# Designing a minibinder against a Streptomyces ANTAR domain protein

The target is an ANTAR domain-containing protein from an unclassified Streptomyces.

Target sequence: MPSEGAGQRGAGRRRAQVSVGTDDGSRQAAASRAAVERAANVIVGVGRCTAAEARDILRRISLATDIKPFHVAQLVVEWGRTGSLCADVRHELERQLLRHTGAHEAI

Starting binder: SKEEIIKALEKEIKELKKESDKLLEKMGELQAQIEEAAGDGKKVKKLEKEKKKVVDKASANRPKLVKVREELKAAQ

Predicted starting complex, target first:
């Protein structure tokens, strides 16, 4: 009877229990950053401001409307796609654009 | 009483915010599903219709919330 002189058993059977829960947190953060970046690009295009100013505008809209920053970003991206934005959010966006770009309107 | 009116308005604001947050969270979930389904045009079209319904509901809640906040400010 030949024997397995170097057989290793049982060493790897527990690796299938690794949870992927931590990947969900990283995906949510990445999705949030991607949405904010897309929204900032929309605002840069409309408002002739920097990306940093656009992100500040998004934050200020979030504070004024009590909508989470991620959701404000998604609403702004959707507005860029469809032209639709509810009146109070649109009013606040316009107000913030005037605040940030007032010096740029010297033309 | 004035205090009872203020508490009722605060409760209504809290309820409207809770509904708005649920709708906006659902919008984000649908957008993520649309992005994952890129390349399946039928699935994307179905998800876009669902997202539009959710966005429309969230948009309809905004004037209600604004009005109740104005009423609360006037009562204080």
């Amino acid at each position: 009877m030949p024997s397995e002189g170097a057989g290793q058993r049982g060493a790897g059977r527990r690796r299938a229990q690794v949870s992927v829960g931590t990947d969900d947190g990283s995906r949510q953060a990445a999705a949030s950053r991607a949405a904010v970046e897309r929204a900032a690009n929309v605002i840069v295009g409309v408002g002739r401001c920097t990306a940093a100013e656009a992100r500040d505008i998004l934050r200020r809209i979030s504070l004024a409307t009590d909508i989470k920053p991620f959701h404000v970003a998604q609403l702004v991206v959707e507005w860029g796609r469809t032209g639709s934005l509810c009146a109070d959010v649109r009013h606040e966006l316009e107000r913030q654009l005037l605040r940030h770009t007032g010096a740029h309107e010297a033309i | 009483s004035k205090e009872e009116i203020i508490k009722a308005l605060e409760k209504e604001i809290k309820e409207l915010k809770k509904e708005s947050d649920k709708l906006l969270e659902k919008m984000g979930e649908l957008q993520a599903q649309i992005e994952e389904a890129a390349g399946d045009g039928k699935k994307v079209k179905k998800l876009e219709k669902e997202k539009k319904k959710v966005v429309d509901k969230a948009s309809a809640n905004r004037p209600k919330l604004v009005k109740v906040r104005e009423e609360l400010k006037a009562a204080q």

All structures and outcomes here come from computation, and no affinity has been measured.

## 1. p.Lys26Arg

Lys26, in the binder's first helix, has no persistent contact with the target. With arginine here, predicted affinity is higher, and p.Lys26Arg enters the running best. Arg26 makes no lasting contact either. The binder settles into a different position, but the contacts do not explain the gain.

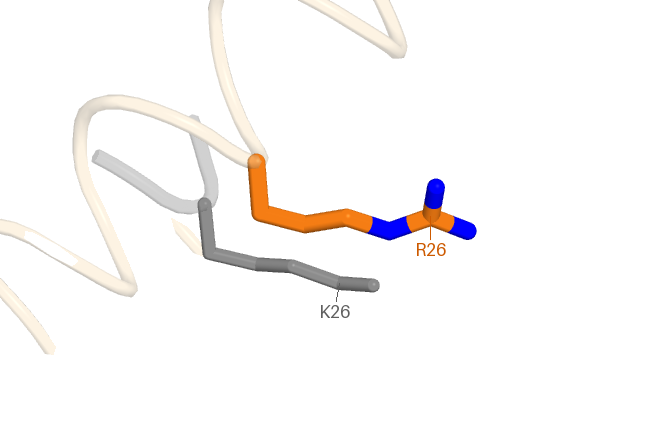
The p.Lys26Arg site, with no target residue near enough to draw; close-ups show old side chains in gray, new ones in orange and target residues in blue. Throughout, dashed lines are the polar contacts of just the one model drawn; only those that persist from model to model count as bonds in the text.

## 2. p.Arg62Gly

Arg62, in the binder's second helix, hydrogen-bonds to the backbone of target Thr65, rests against Ile67, Cys86 and Asp88, and forms a salt bridge with Asp88. Glycine is predicted to diminish binding sharply. No reliable arrangement of the complex emerges, probably because removing the side chain removes all these interactions at once.

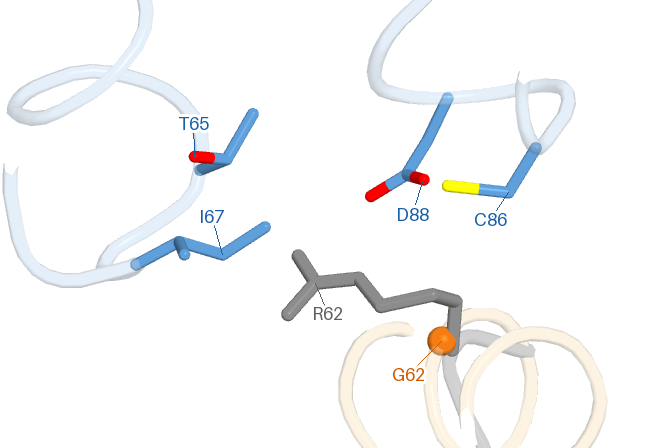
The p.Arg62Gly site beside target Thr65, Ile67, Cys86 and Asp88.

## 3. p.Arg62Tyr

Tyrosine now replaces the binder arginine that links target Thr65 and Asp88. This candidate is predicted to bind far more weakly, and its placement is uncertain. Tyrosine has bulk and can donate a hydrogen bond, but offers the aspartate no positive charge.

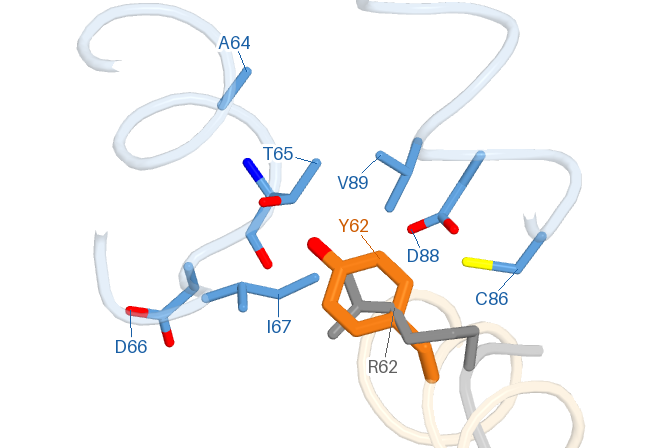
The p.Arg62Tyr substitution with target residues including Thr65, Ile67 and Asp88.

## 4. p.Arg62Pro

Proline takes the place of binder Arg62 and its salt bridge to target Asp88. Predicted affinity is much lower, with no dependable model of the complex. Besides lacking arginine's reach and charge, proline may distort the second helix.

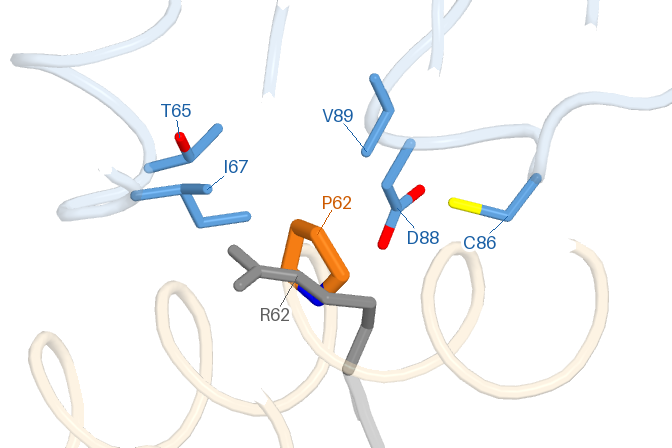
The p.Arg62Pro site with target Thr65, Ile67, Cys86, Asp88 and Val89.

## 5. p.Met27Asn

Met27, in the binder's first helix, lies against target Gln74 and Leu75. Asparagine is predicted to be harmless, with no clear gain, so the running best keeps methionine. Asn27 hydrogen-bonds to target Glu78, while binder Lys51 stops packing against that glutamate. The new polar contact may roughly offset the lost packing.

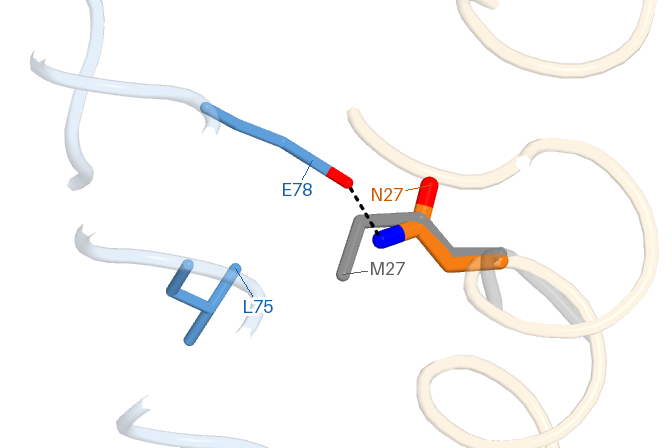
The p.Met27Asn substitution near target Leu75 and Glu78.

## 6. p.Arg62Leu

This candidate puts leucine where binder Arg62 touches target Ile67 and holds Thr65 and Asp88. It is predicted to bind much worse.

The binder repositions, with Leu62 against target Thr65, Ile67 and Leu75. Binder Leu65 also meets target Thr65 and Ile67, and binder Val55 reaches target Glu78. However, the polar bonds of position 62 are gone, as is the salt bridge from binder Glu35 to target Arg38. The added packing apparently cannot pay for them.

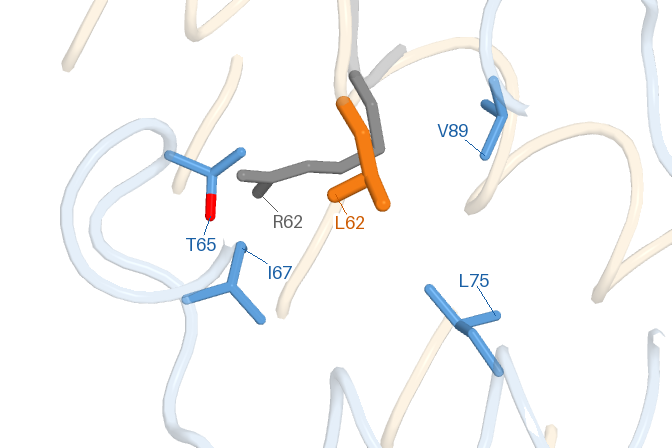
The p.Arg62Leu substitution with target Thr65, Ile67, Leu75 and Val89.

## 7. p.Arg62Asp

Aspartate reverses the charge of binder Arg62, the partner of target Asp88. The substitution is predicted to be very harmful, and the binder cannot be placed with confidence. A short acid would probably repel Asp88, and cannot supply arginine's hydrogen bond to the target backbone.

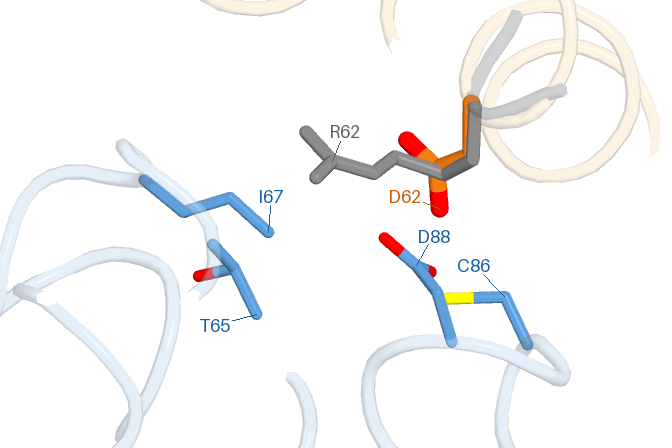
The p.Arg62Asp site facing target Thr65, Ile67, Cys86 and Asp88.

## 8. p.Asn61Val

Asn61, in the binder's second helix, does not consistently touch the target. Valine is predicted to boost binding, and joins Arg26 in the running best.

Val61 also stays out of contact, and the changes appear elsewhere. Binder Leu24 gains packing with target Ile67 and a backbone hydrogen bond with His71, and binder Glu25 pairs with target Lys68. Binder Arg62 loses touch with target Cys86. The benefit looks indirect, perhaps through how the binder's helices sit together.

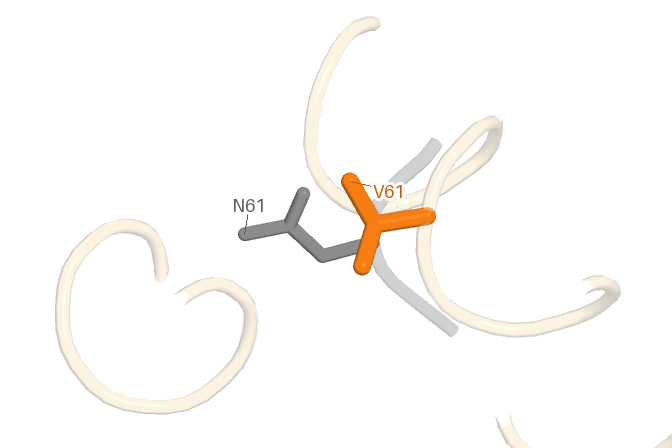
The p.Asn61Val site, with no target residue close enough to show.

## 9. p.Arg62Asn

In the running best, binder Arg62 still engages target Thr65, Ile67 and Asp88. With asparagine, predicted affinity is far lower and no trustworthy complex results. The amide can form hydrogen bonds, but is neutral and probably too short to span these partners.

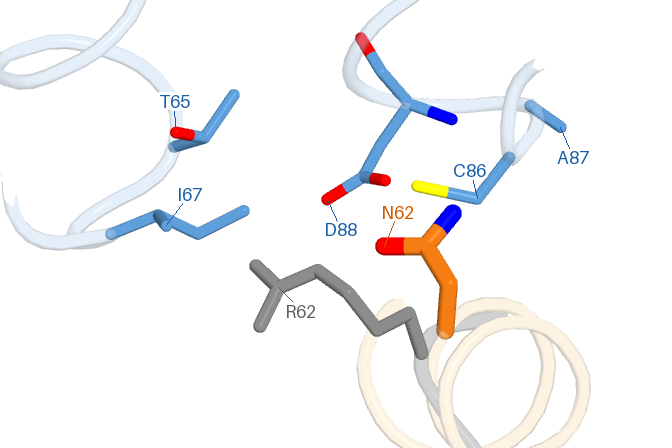
The p.Arg62Asn substitution with target residues including Thr65, Ile67 and Asp88.

## 10. p.Arg62Tyr with Val61 present

Tyrosine again replaces the binder arginine that bonds to target Thr65 and Asp88, now next to Val61. The candidate is predicted to bind much more weakly, and its docking remains unresolved. The new neighbor does not appear to relax the need for arginine.

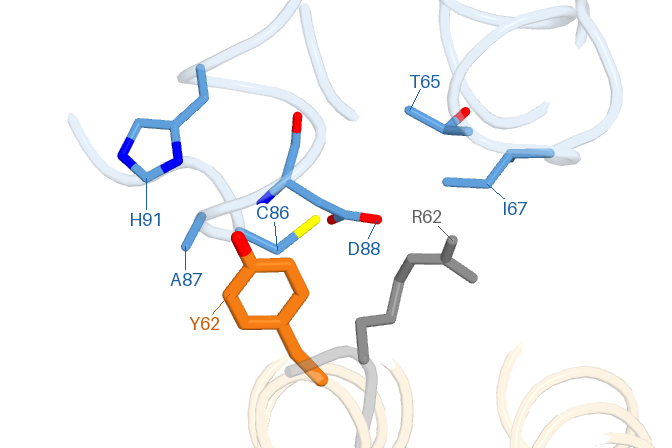
The p.Arg62Tyr site with target residues including Thr65, Asp88 and His91.

## 11. p.Leu24Gln

Leu24, in the binder's first helix, nestles against target Ile67, His71 and Leu75, with a backbone hydrogen bond to His71. Glutamine is predicted to diminish binding, so leucine stays.

Gln24 keeps the packing with His71 and Leu75 and hydrogen-bonds to target Gln74, but gives up Ile67. Binder Asp21 takes over target Lys68 and His71 from binder Glu25. Binder Met27 also leaves His71, while binder Val55 meets target Glu78. Despite the new bonds, this largely nonpolar patch seems better served by leucine.

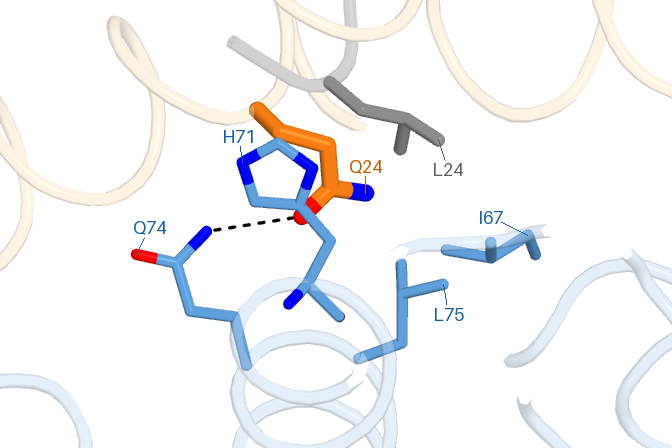
The p.Leu24Gln substitution among target Ile67, His71, Gln74 and Leu75.

## 12. p.Gln31Arg

Gln31, further along the binder's first helix, only grazes target Gln74. Arginine here is predicted to bind worse and is not kept. Arg31 leans on Gln74 and forms a salt bridge with target Glu78, but also approaches target Arg38 and Arg81. Repulsion from these arginines plausibly outweighs the new pairing.

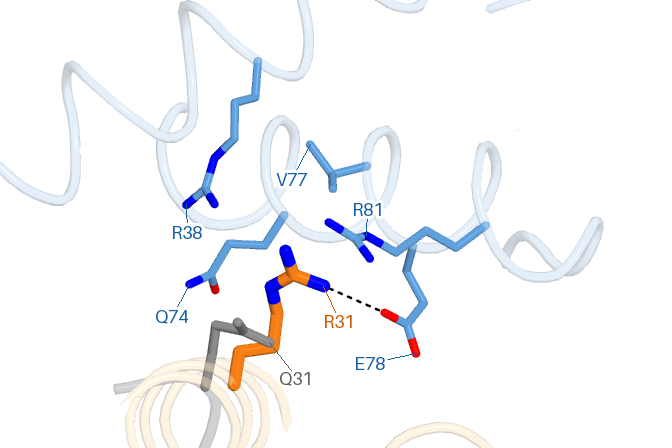
The p.Gln31Arg substitution near target Arg38, Gln74, Glu78 and Arg81.

## 13. p.Glu25Arg

Binder Glu25, in the first helix, pairs with target Lys68 and lies against His71. Arginine is predicted to be strongly harmful. The salt bridge disappears and Arg25 only brushes His71. Binder Met27 loses His71 too, and binder Arg62 replaces Ser59 against target Cys86. A positive charge near Lys68 may cost more than the missing bridge itself.

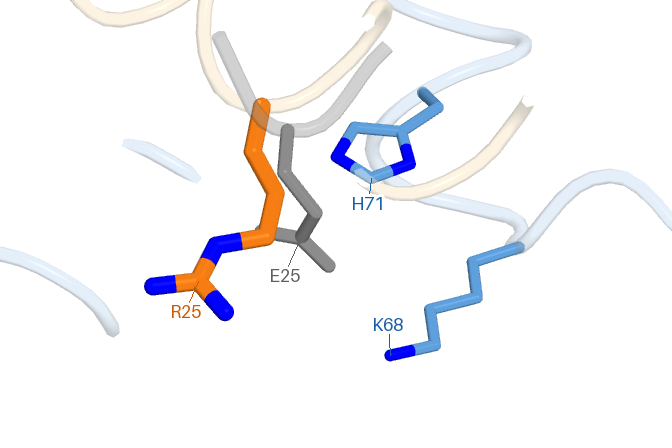
The p.Glu25Arg substitution beside target Lys68 and His71.

## 14. p.Lys17Glu

Lys17, in the binder's first helix, touches target loop residue Asp66 and forms a salt bridge with it. Predicted affinity is lower with glutamate, so lysine remains. Glu17 sets acid beside acid, likely turning attraction into repulsion. Target His71 also loses its backbone hydrogen bond with binder Leu24 and its contact with binder Met27, although binder Arg62 regains target Cys86.

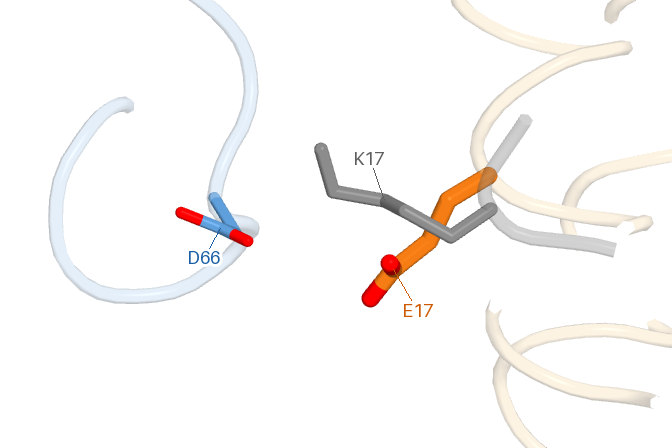
The p.Lys17Glu substitution opposite target Asp66.

## 15. p.Gly28Val

Gly28, in the binder's first helix, makes only glancing contact with target Gln74. The valine candidate is predicted to bind more tightly and becomes the running best.

Val28 fits against target Phe70, His71 and Gln74. Binder Gln31 now packs with Gln74 too, though binder Leu24 loses its backbone hydrogen bond to His71. Valine probably fills space that glycine left empty, covering an aromatic surface with a compact nonpolar group.

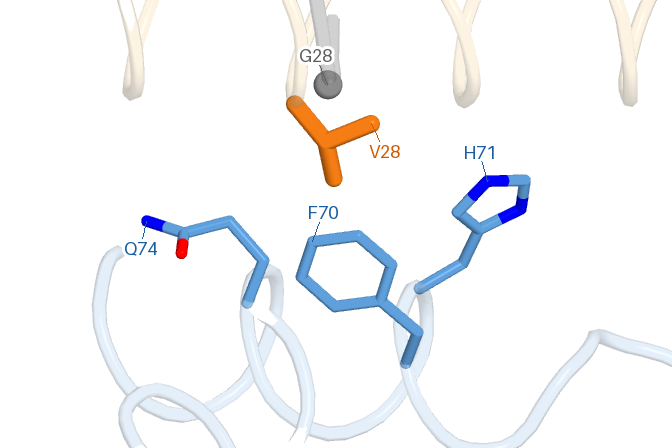
The p.Gly28Val substitution with target Phe70, His71 and Gln74.

## 16. p.Glu25Ser

With Val28 in place, binder Glu25 still contacts target Lys68 and His71. Serine leaves predicted binding essentially unchanged, and the running best retains glutamate. Ser25 has no salt bridge and scarcely reaches His71, while binder Arg62 picks up target Cys86. The bridge thus seems dispensable in this design, which fits the idea that arginine brought a penalty of its own.

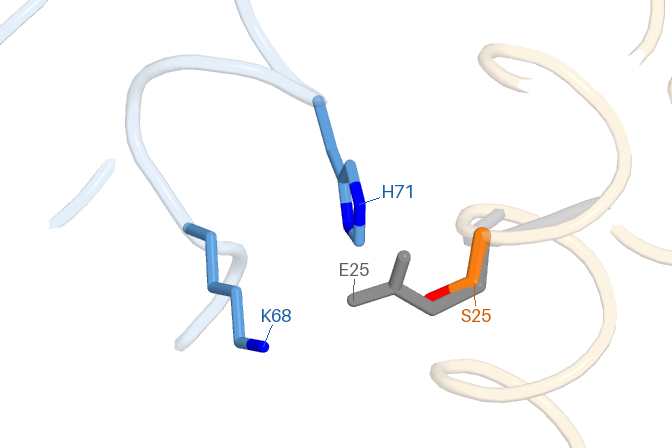
The p.Glu25Ser substitution near target Lys68 and His71.

## 17. p.Arg62Trp

Tryptophan replaces binder Arg62, which still meets target Thr65, Ile67 and Asp88. Binding is predicted to be far worse, and no convincing complex is obtained. As with tyrosine, a large ring seems unable to stand in for a long, flexible, positive side chain.

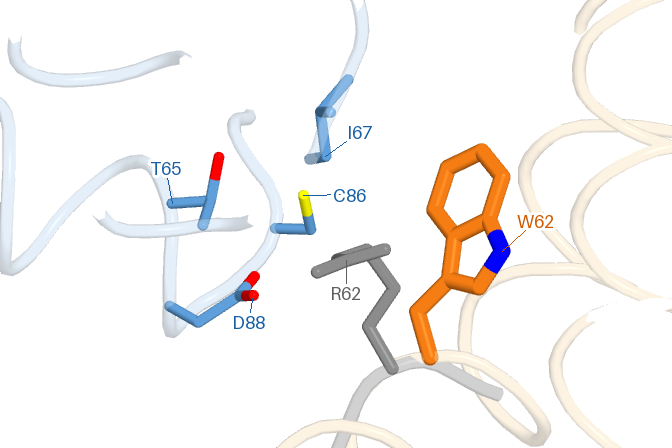
The p.Arg62Trp site with target Thr65, Ile67, Cys86 and Asp88.

## 18. p.Glu25Asp

Aspartate keeps the charge of binder Glu25 but shortens the side chain that reaches target Lys68 and His71. The candidate is predicted to bind more weakly and is set aside.

Asp25 hydrogen-bonds to His71 and misses Lys68. Binder Leu24 loses target Ile67 and binder Val28 loses His71, while binder Arg62 gains target Cys86. Since serine tolerates losing the bridge, the disturbed neighboring packing is the likelier cause.

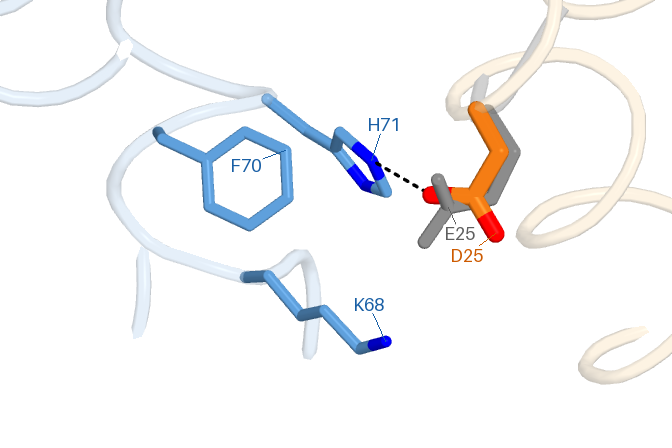
The p.Glu25Asp substitution with target Lys68, Phe70 and His71.

## The final design and what the target wants

The best design carries p.Lys26Arg, p.Asn61Val and p.Gly28Val. It is predicted to bind far better than the starting binder, with a confidently modelled interface.

Final binder: SKEEIIKALEKEIKELKKESDKLLERMVELQAQIEEAAGDGKKVKKLEKEKKKVVDKASAVRPKLVKVREELKAAQ

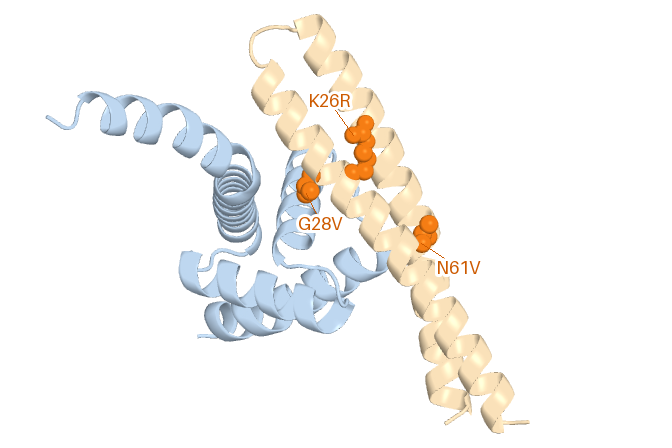
The final complex, with the target in pale blue, the binder in pale orange and side chains that differ from the start as orange spheres.

Above all, the predictions favor arginine at binder position 62, reaching the backbone of target Thr65 and the charge of Asp88. Every replacement tried, whether small, polar, acidic, aliphatic or aromatic, is predicted to be very harmful.

On the first helix, they favor nonpolar Leu24 and Val28, which together cover target Ile67, Phe70, His71, Gln74 and Leu75. Binder position 27 accepts methionine or asparagine, and position 25 glutamate or serine. Binder Lys17 suits target Asp66. Arg26 and Val61 are predicted to be helpful without persistent target contact.

The final model also pairs binder Glu35, Glu48, Lys51 and Arg69 with target Arg38, Arg81, Glu78 and Asp66, respectively, though these binder positions are not varied.

The predictions argue against glutamate at binder position 17, glutamine at 24, arginine or aspartate at 25, and arginine at 31. On this surface, a new hydrogen bond or salt bridge does not appear to repay disrupted packing or a nearby like charge.